The target is a DinB-like domain-containing protein from Bacteroidota, possibly a single domain of it.

Target sequence: MENKLINNFVQQLKNNNEGSSWLDENFSKKLENVNEENAFIRPLPELHSVAELAAHILIWRIEGIKKLQGVKSYVTMDSPENWRTNEELKTIGWEKLKTDLLESQTELVNLLADKTDAYLEENDYVPGYSYKYLVEGLIHHDIYHLGQIGITLKLLNQKE

Starting minibinder sequence: SNVSDETIEKILEKLENGDIEDGLEELYEVIRELRDEIDDMEDDGDDDDGDEDDSDLRELLRALRRVFRKYVRRLMPFAIYPDWDDDQ

Modelled complex:
């Protein structure tokens, strides 16, 4: 079977959104009870809200898509886009943030489906760092923050 | 070494000023050139009379690779970072 790496990455990305994984966790399920009333609440002052985490995942997925397309971007971990404030995110609204997050996954999957394993392995988004490493990082980033969202929701429920 | 301190300083200034992609491209070229110089010295090993320049170049290479990884992290903080062979 050709493009085993691409197929594996695509399956992992789909599983993170709404599929079954060995973790039995995905964004659609975790976010199903998140709404305008609870999305912007930090469970503790030093932690992030669900909206802050969602926007953080979204911006870095967008940056990964730009890298895969060869599009220049000026967003870095020091940019305000890395961690937008709850005040800014409230003006966007939770339903739009959730929609954008889930649709950005579909965009990434579609982009990868047109690539080959060789393309990912033989081309770099910065010298010495192949697209393979970029996509692996995006998959890991989803899982890492999905865990944080889960903890955040548990903490918010205890405050009730 | 064929790489001047002035060249390195200009690259580091670009990185600090937020011109990260161009700075990383230039730094990668410096890193590659330093590795080639070190490889050439090892091929001429018979003339290595405890040459301190070889040790200094290896230390510089390691330092520049650390800077490279630092700024890649600022550009894509979640990306997998291959471990370059120079330190391992």
């Amino acid at each position: 079977m050709e493009n085993k790496l691409i197929n594996n990455f695509v399956q992992q990305l789909k599983n993170n959104n709404e599929g079954s994984s060995w973790l039995d966790e995905n964004f659609s399920k975790k976010l199903e009870n998140v709404n305008e009333e609870n999305a912007f609440i930090r469970p503790l002052p030093e932690l992030h809200s669900v909206a802050e985490l969602a926007a953080h995942i979204l911006i870095w997925r967008i940056e990964g898509i730009k890298k895969l397309q060869g599009v220049k971007s000026y967003v870095t971990m020091d940019s305000p886009e890395n961690w937008r404030t709850n005040e800014e995110l409230k003006t966007i609204g939770w339903e739009k943030l959730k929609t954008d997050l889930l649709e950005s996954q579909t965009e990434l999957v579609n982009l990868l489906a047109d690539k080959t394993d060789a393309y990912l392995e033989e081309n770099d988004y910065v010298p010495g760092y192949s697209y393979k490493y970029l996509v692996e990082g995006l998959i890991h980033h989803d899982i890492y923050h999905l865990g944080q969202i889960g903890i955040t929701l548990k903490l918010l429920n205890q405050k009730e | 070494s064929n790489v001047s301190d002035e060249t390195i300083e200009k690259i580091l200034e670009k990185l600090e000023n937020g011109d990260i992609e161009d700075g990383l491209e230039e730094l990668y070229e410096v890193i590659r050139e330093l590795r080639d110089e070190i490889d050439d010295m090892e091929d001429d090993g018979d003339d290595d009379d405890g040459d301190e320049d070889d040790s200094d170049l290896r230390e510089l290479l390691r330092a520049l690779r650390r800077v490279f990884r630092k700024y890649v992290r600022r550009l894509m903080p979640f990306a997998i970072y291959p471990d370059w062979d120079d330190d391992q």

All structures and binding outcomes here are computer predictions, and none has been measured.

## p.Pro77Trp

The binder's loop residue Pro77 rests against target Trp60 and Met77. Does p.Pro77Trp at least match the starting design, which serves as the first reference?

No, its predicted binding falls short. The mutant cannot be placed reliably on the target, perhaps because tryptophan is too bulky or the loop needs proline's rigidity.

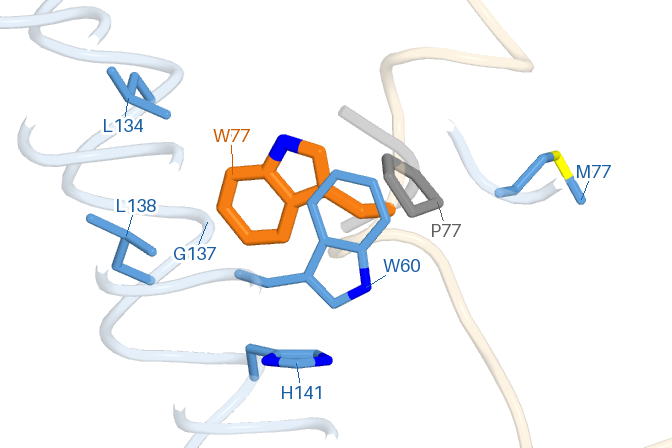
The p.Pro77Trp site with target Trp60 and Met77, showing the old side chain in gray, the new one in orange and target residues in blue. Here and below, any dashes link polar atoms that lie close in one sampled model; the text follows the consensus of the predictions, so the two can differ.

## p.Phe78Tyr

Next along the binder's loop, Phe78 nestles against Trp60, Gly137, Leu138 and His141 on the target's helices. Is it true that p.Phe78Tyr binds less tightly than the reference?

True, it is predicted to bind less tightly. No dependable complex emerges. The added hydroxyl may be costly to bury in this largely nonpolar site.

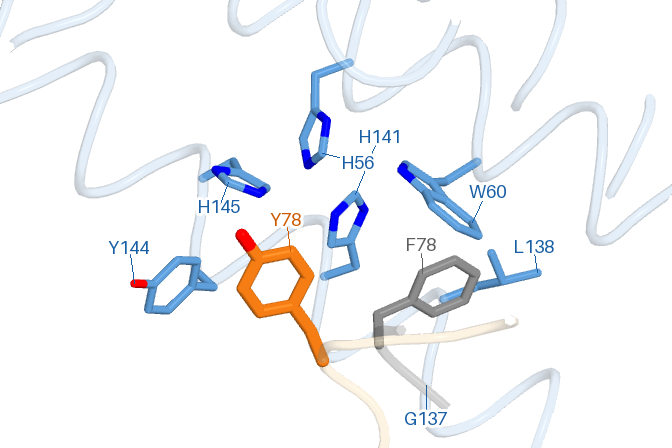
The p.Phe78Tyr site with target Trp60, Gly137, Leu138 and His141.

## p.Tyr81Lys

Binder Tyr81, in the same loop, leans on target Tyr129. Is p.Tyr81Lys a gain, a loss or neutral for binding?

A large predicted loss. The binder's placement becomes uncertain, and one possibility is that a positive charge is poorly accommodated beside the target's ring.

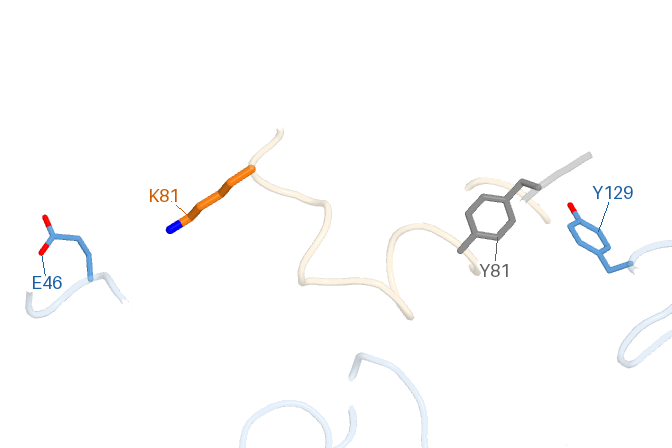
The p.Tyr81Lys mutant laid onto the reference pose, with target Glu46 and Tyr129.

## p.Arg74Ile

Arg74, in the binder's third helix, touches target Met77, shares a backbone hydrogen bond with it and forms a salt bridge with target Asp78. Does p.Arg74Ile keep up with the reference?

No, it is expected to bind more weakly, and no clear binding mode is found. Isoleucine cannot form the salt bridge, and its branching may also disfavor the helix.

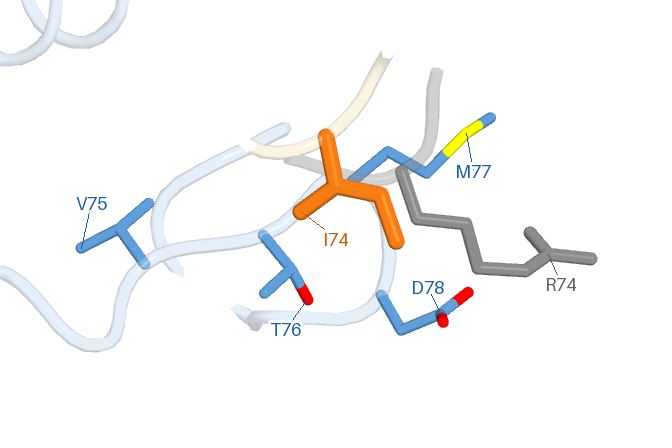
The p.Arg74Ile mutant laid onto the reference pose, with target Met77 and Asp78.

## p.Glu21Tyr and p.Ile80Val

Glu21, in the binder's second helix, only grazes target Lys67, Lys72 and Ser73. Binder loop residue Ile80 contacts target Tyr133 and Glu136, with a backbone hydrogen bond to the former. Is it true that p.Glu21Tyr and p.Ile80Val together weaken binding?

False; predicted binding is tighter, and this mutant becomes the reference. Tyr21 lies against target Lys72 and Val126, Val80 keeps isoleucine's contacts, and binder Leu75 stops packing against target Lys67. The ring's added contact is a plausible cause, but neither edit can take the credit alone.

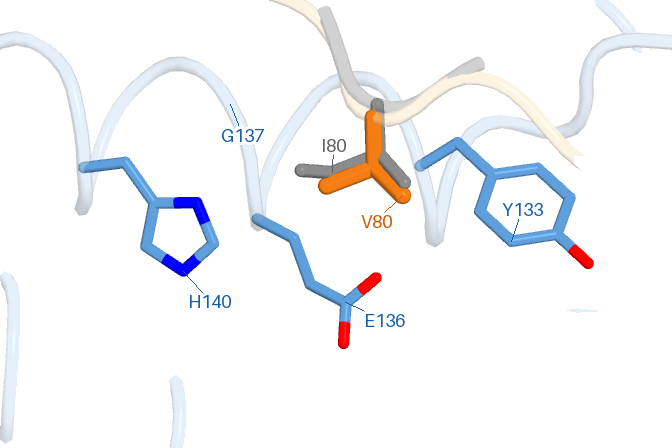
The p.Ile80Val site with target Tyr133 and Glu136.

## p.Pro82Phe

Binder loop residue Pro82 sits against target Tyr129 and Tyr133. Does p.Pro82Phe count as a gain, a loss or neutral?

About neutral in the prediction, so the reference keeps proline. Phe82 finds no lasting contact and binder Val80 loses its hold on target Tyr133, while binder Asp19 gains a hydrogen bond to target Tyr74. These changes may offset each other.

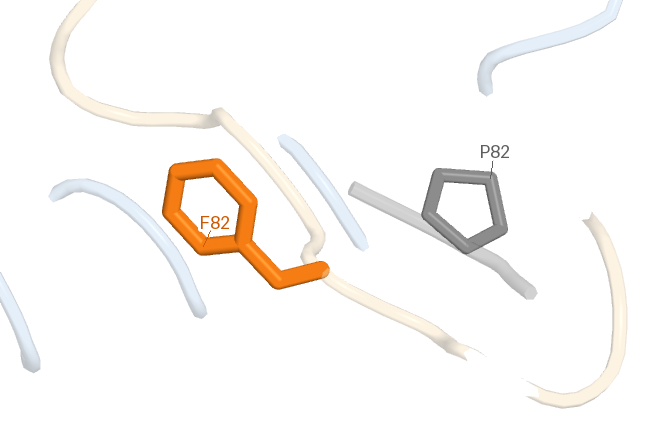
The p.Pro82Phe site, with the old binder laid onto the new pose and no target residue near enough to draw.

## p.Phe68Tyr

Phe68, in the binder's third helix, meets target loop residues Pro127 and Tyr129. Is p.Phe68Tyr at least as good as the reference?

Yes, it surpasses it in predicted binding and is carried forward. Tyr68 stays against target Tyr129 and hydrogen-bonds to the backbone of target Pro127. The hydroxyl probably helps because it finds a polar partner while the ring keeps packing.

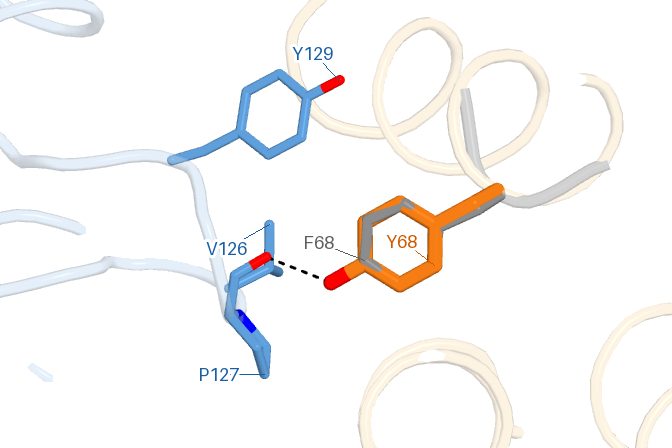
The p.Phe68Tyr site with target Val126, Pro127 and Tyr129.

## p.Tyr81Gln

Binder Tyr81 still rests on target Tyr129. True or false: p.Tyr81Gln loosens binding?

False; modelled binding tightens, and the edit joins the reference. Gln81 both touches and hydrogen-bonds to target Tyr129, suggesting that a neutral amide suits this spot. Shifts elsewhere may matter too: binder Tyr21 gains a hydrogen bond to target Tyr125, while binder Met76 leaves target Trp60 and Gly64.

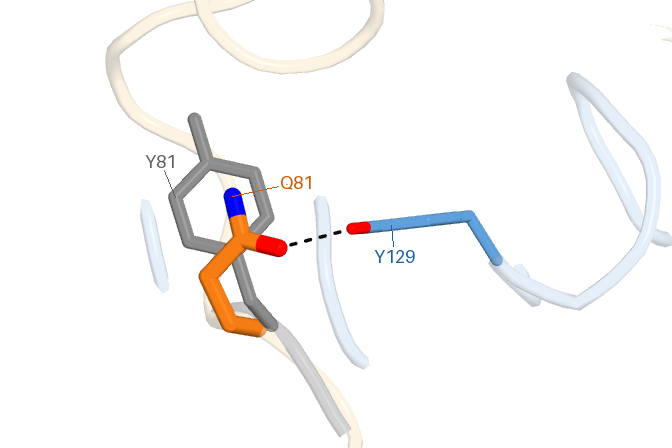
The p.Tyr81Gln site with target Tyr129.

## p.Val72Asp

Val72, in the binder's third helix, is tucked against target Val126 and Tyr129. Is p.Val72Asp a gain, a loss or neither?

A large computed loss. The mutant has no reliable docked arrangement. A likely reason is that aspartate would have to shed water to bring its charge against this hydrophobic patch.

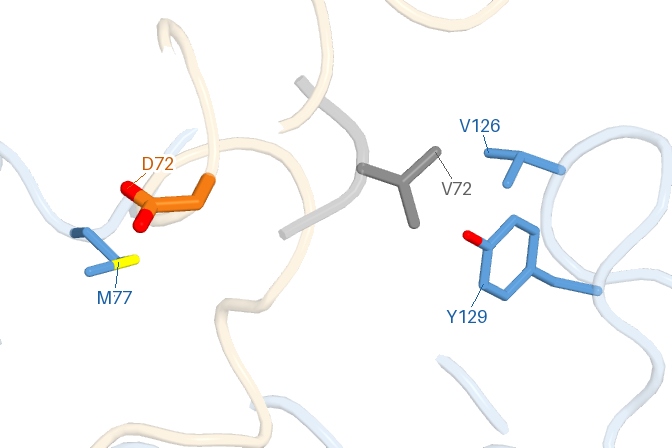
The p.Val72Asp mutant laid onto the reference pose, with target Met77, Val126 and Tyr129.

## p.Tyr21Phe

Binder Tyr21 now spans target loop residues Lys72, Ser73, Tyr74, Tyr125 and Val126, hydrogen-bonding to Tyr125 and the Ser73 backbone. Does p.Tyr21Phe meet the reference's standard?

No, it falls short in predicted binding. Phe21 still touches target Lys72, Tyr74 and Val126, but the hydrogen bonds are gone, which suggests that the hydroxyl contributes. Binder Phe78 also slips away from target Trp60 and Leu134.

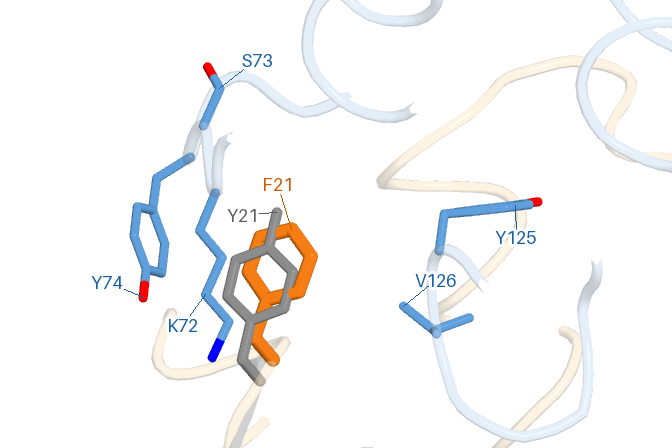
The p.Tyr21Phe site with target Lys72, Ser73, Tyr74, Tyr125 and Val126.

## p.Tyr21Asn

The edit p.Tyr21Asn puts a small amide where the binder's ring bridges the target loops around Ser73 and Tyr125. Is it true that this mutant binds less tightly?

True, and by a wide predicted margin. Asn21 keeps only the hydrogen bond to the target's Ser73 backbone, and binder Leu24 loses target Val126. That bond apparently cannot substitute for the ring's reach and surface.

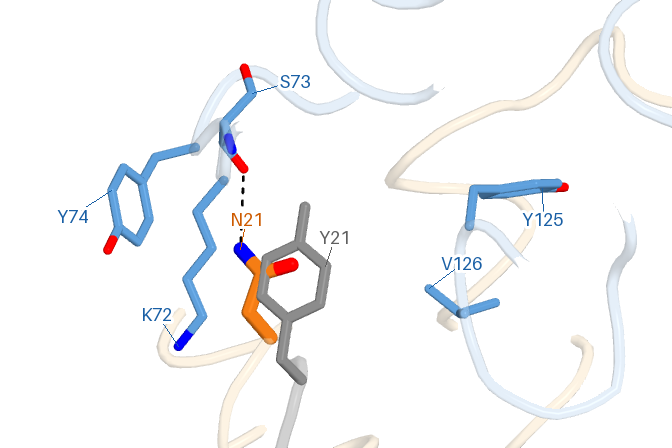
The p.Tyr21Asn site with target Ser73, Tyr125 and their neighbors.

## p.Tyr21Glu and p.Gln81Lys

Binder Tyr21 hydrogen-bonds to target Ser73 and Tyr125, and binder Gln81 to target Tyr129. Is p.Tyr21Glu with p.Gln81Lys a gain, a loss or neutral?

A large loss in modelled binding. Glu21 merely brushes target Lys72 and Ser73, and Lys81 hardly reaches target Tyr129 and Tyr133. A new salt bridge from binder Asp22 to target Lys72 does not appear to compensate. Both edits may hurt, but their shares cannot be separated.

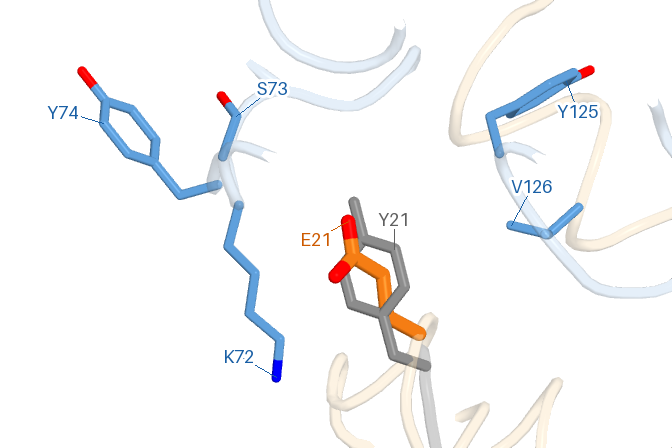
The p.Tyr21Glu site with target Lys72, Ser73 and Tyr125.

## p.Leu24Phe and p.Arg69Leu

Leu24, in the binder's second helix, contacts target Val126, while Arg69, in its third, skims target Tyr129. Can p.Leu24Phe with p.Arg69Leu match the reference?

No, predicted binding falls far short. Phe24 has no stable contact, Leu69 remains marginal, and the binder shifts, parting its Tyr21 from target Tyr125. The larger ring may fit poorly, though either edit could be responsible.

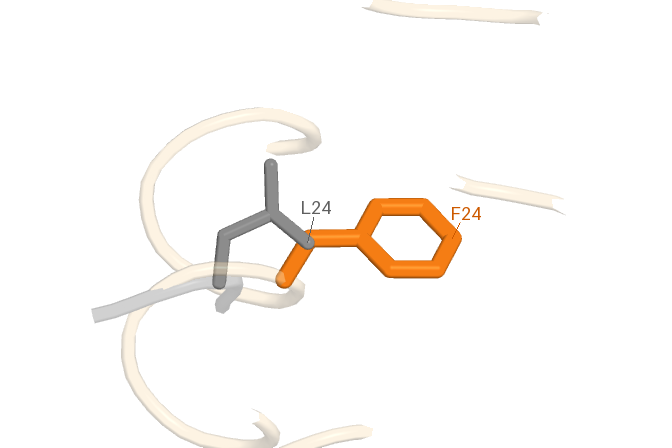
The p.Leu24Phe site, with the old binder laid onto the new pose and no target residue near enough to draw.

## p.Val72Arg

The edit p.Val72Arg replaces the binder's compact contact with target Val126 and Tyr129 by a long, positive side chain. True or false: binding is weaker than in the reference?

True, it is expected to be much weaker. Arg72 keeps those contacts and hydrogen-bonds to target Tyr125, but binder Tyr21 loses its hydrogen bonds to target Ser73 and Tyr125. Arginine seems to disrupt its neighbor, and the aspartate result also points to a preference for a small nonpolar residue.

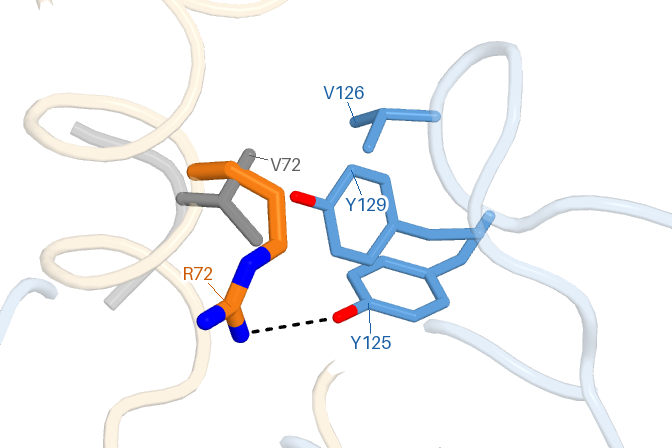
The p.Val72Arg site with target Tyr125, Val126 and Tyr129.

## p.Tyr21Asp

Binder Tyr21 links the target's Lys72 to Tyr74 stretch with its Tyr125 and Val126. Where does p.Tyr21Asp fall: gain, loss or neutral?

It is a large predicted loss. Asp21 makes only glancing contact with target Lys72 and Ser73. Like asparagine, it is probably too short to span the loops, even with an oppositely charged lysine nearby.

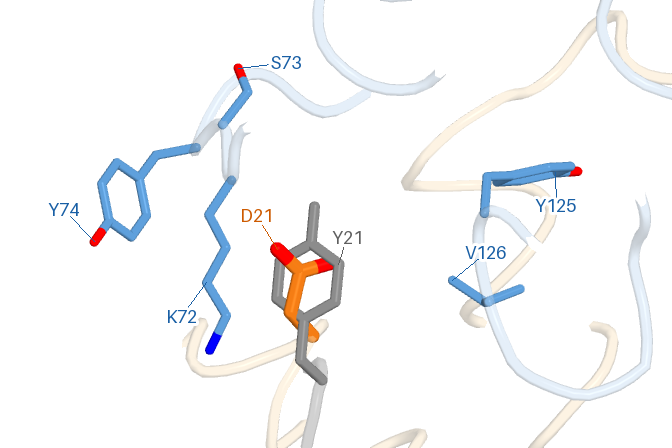
The p.Tyr21Asp site with target Lys72, Ser73, Tyr74 and Tyr125.

## p.Tyr28Met

Tyr28, in the binder's second helix, covers target Pro127 and Gly128. Does p.Tyr28Met hold level with the reference?

No, computed binding is weaker. Met28 reaches only target Pro127, and binder Tyr21 loses its bond to target Tyr125. A flat ring may cover this stretch of loop better than a flexible chain.

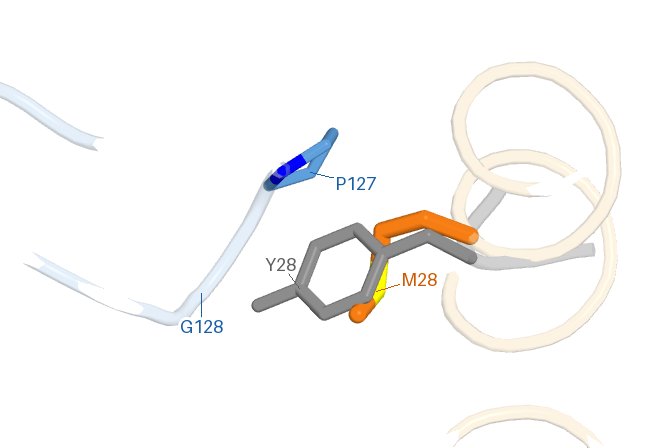
The p.Tyr28Met site with target Pro127 and Gly128.

## p.Tyr28Glu and p.Gln81Ile

Binder Tyr28 lies over target Pro127 and Gly128, and binder Gln81 hydrogen-bonds to target Tyr129. Is it true that p.Tyr28Glu with p.Gln81Ile binds less tightly?

True, far less tightly in the prediction. Glu28 retains only target Pro127, and Ile81 touches target Tyr129 without a hydrogen bond. Binder Tyr21 again parts from target Tyr125. Lost ring coverage and lost hydrogen bonds could both contribute, so neither edit can be singled out.

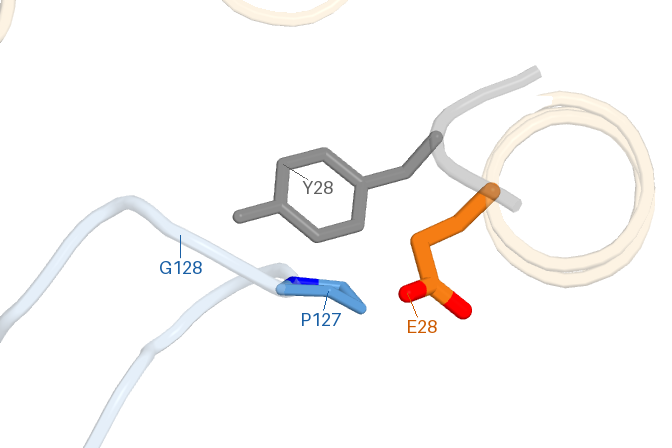
The p.Tyr28Glu site with target Pro127 and Gly128.

## Which design comes out best?

The reference carrying p.Glu21Tyr, p.Phe68Tyr, p.Ile80Val and p.Tyr81Gln does. It is predicted to bind far better than the start, with a confidently modelled interface.

Final sequence: SNVSDETIEKILEKLENGDIYDGLEELYEVIRELRDEIDDMEDDGDDDDGDEDDSDLRELLRALRRVYRKYVRRLMPFAVQPDWDDDQ

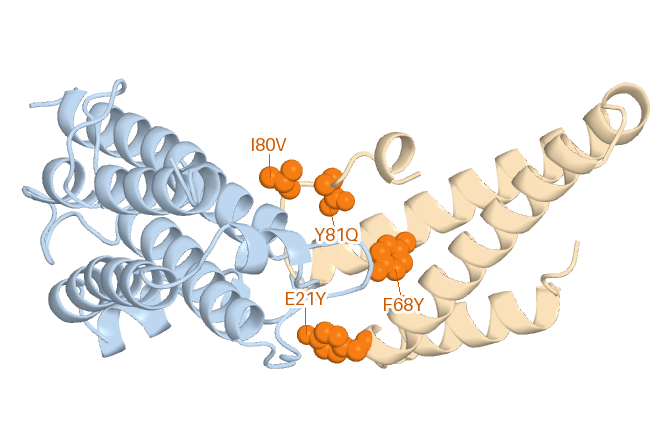
The whole final complex, with the target in pale blue, the binder in pale orange and side chains that differ from the start as orange spheres.

## What does this target want from a binder?

Along the target's loops, the predictions favor uncharged side chains that combine packing with hydrogen bonding. Binder Tyr21 bridges target Ser73 and Tyr125, binder Tyr68 reaches the backbone of target Pro127, and binder Gln81 engages target Tyr129.

They also favor close packing by the binder: Tyr28 over target Pro127 and Gly128, compact Val72 against target Val126 and Tyr129, and Pro77 and Phe78 by target Trp60. Binder Arg74 is worth keeping opposite target Asp78. Binder Leu24 and Val80 contact target Val126 and Tyr133 respectively, though their individual value is untested.

In the binder, the predictions argue against charge at position 72, lysine at 81, short polar residues or loss of the hydroxyl at 21, methionine at 28, tryptophan at 77 and a hydroxyl at 78. The same phenylalanine-to-tyrosine edit is favored at 68 and disfavored at 78, so a polar group seems best added where the target offers it a partner and nearby contacts survive.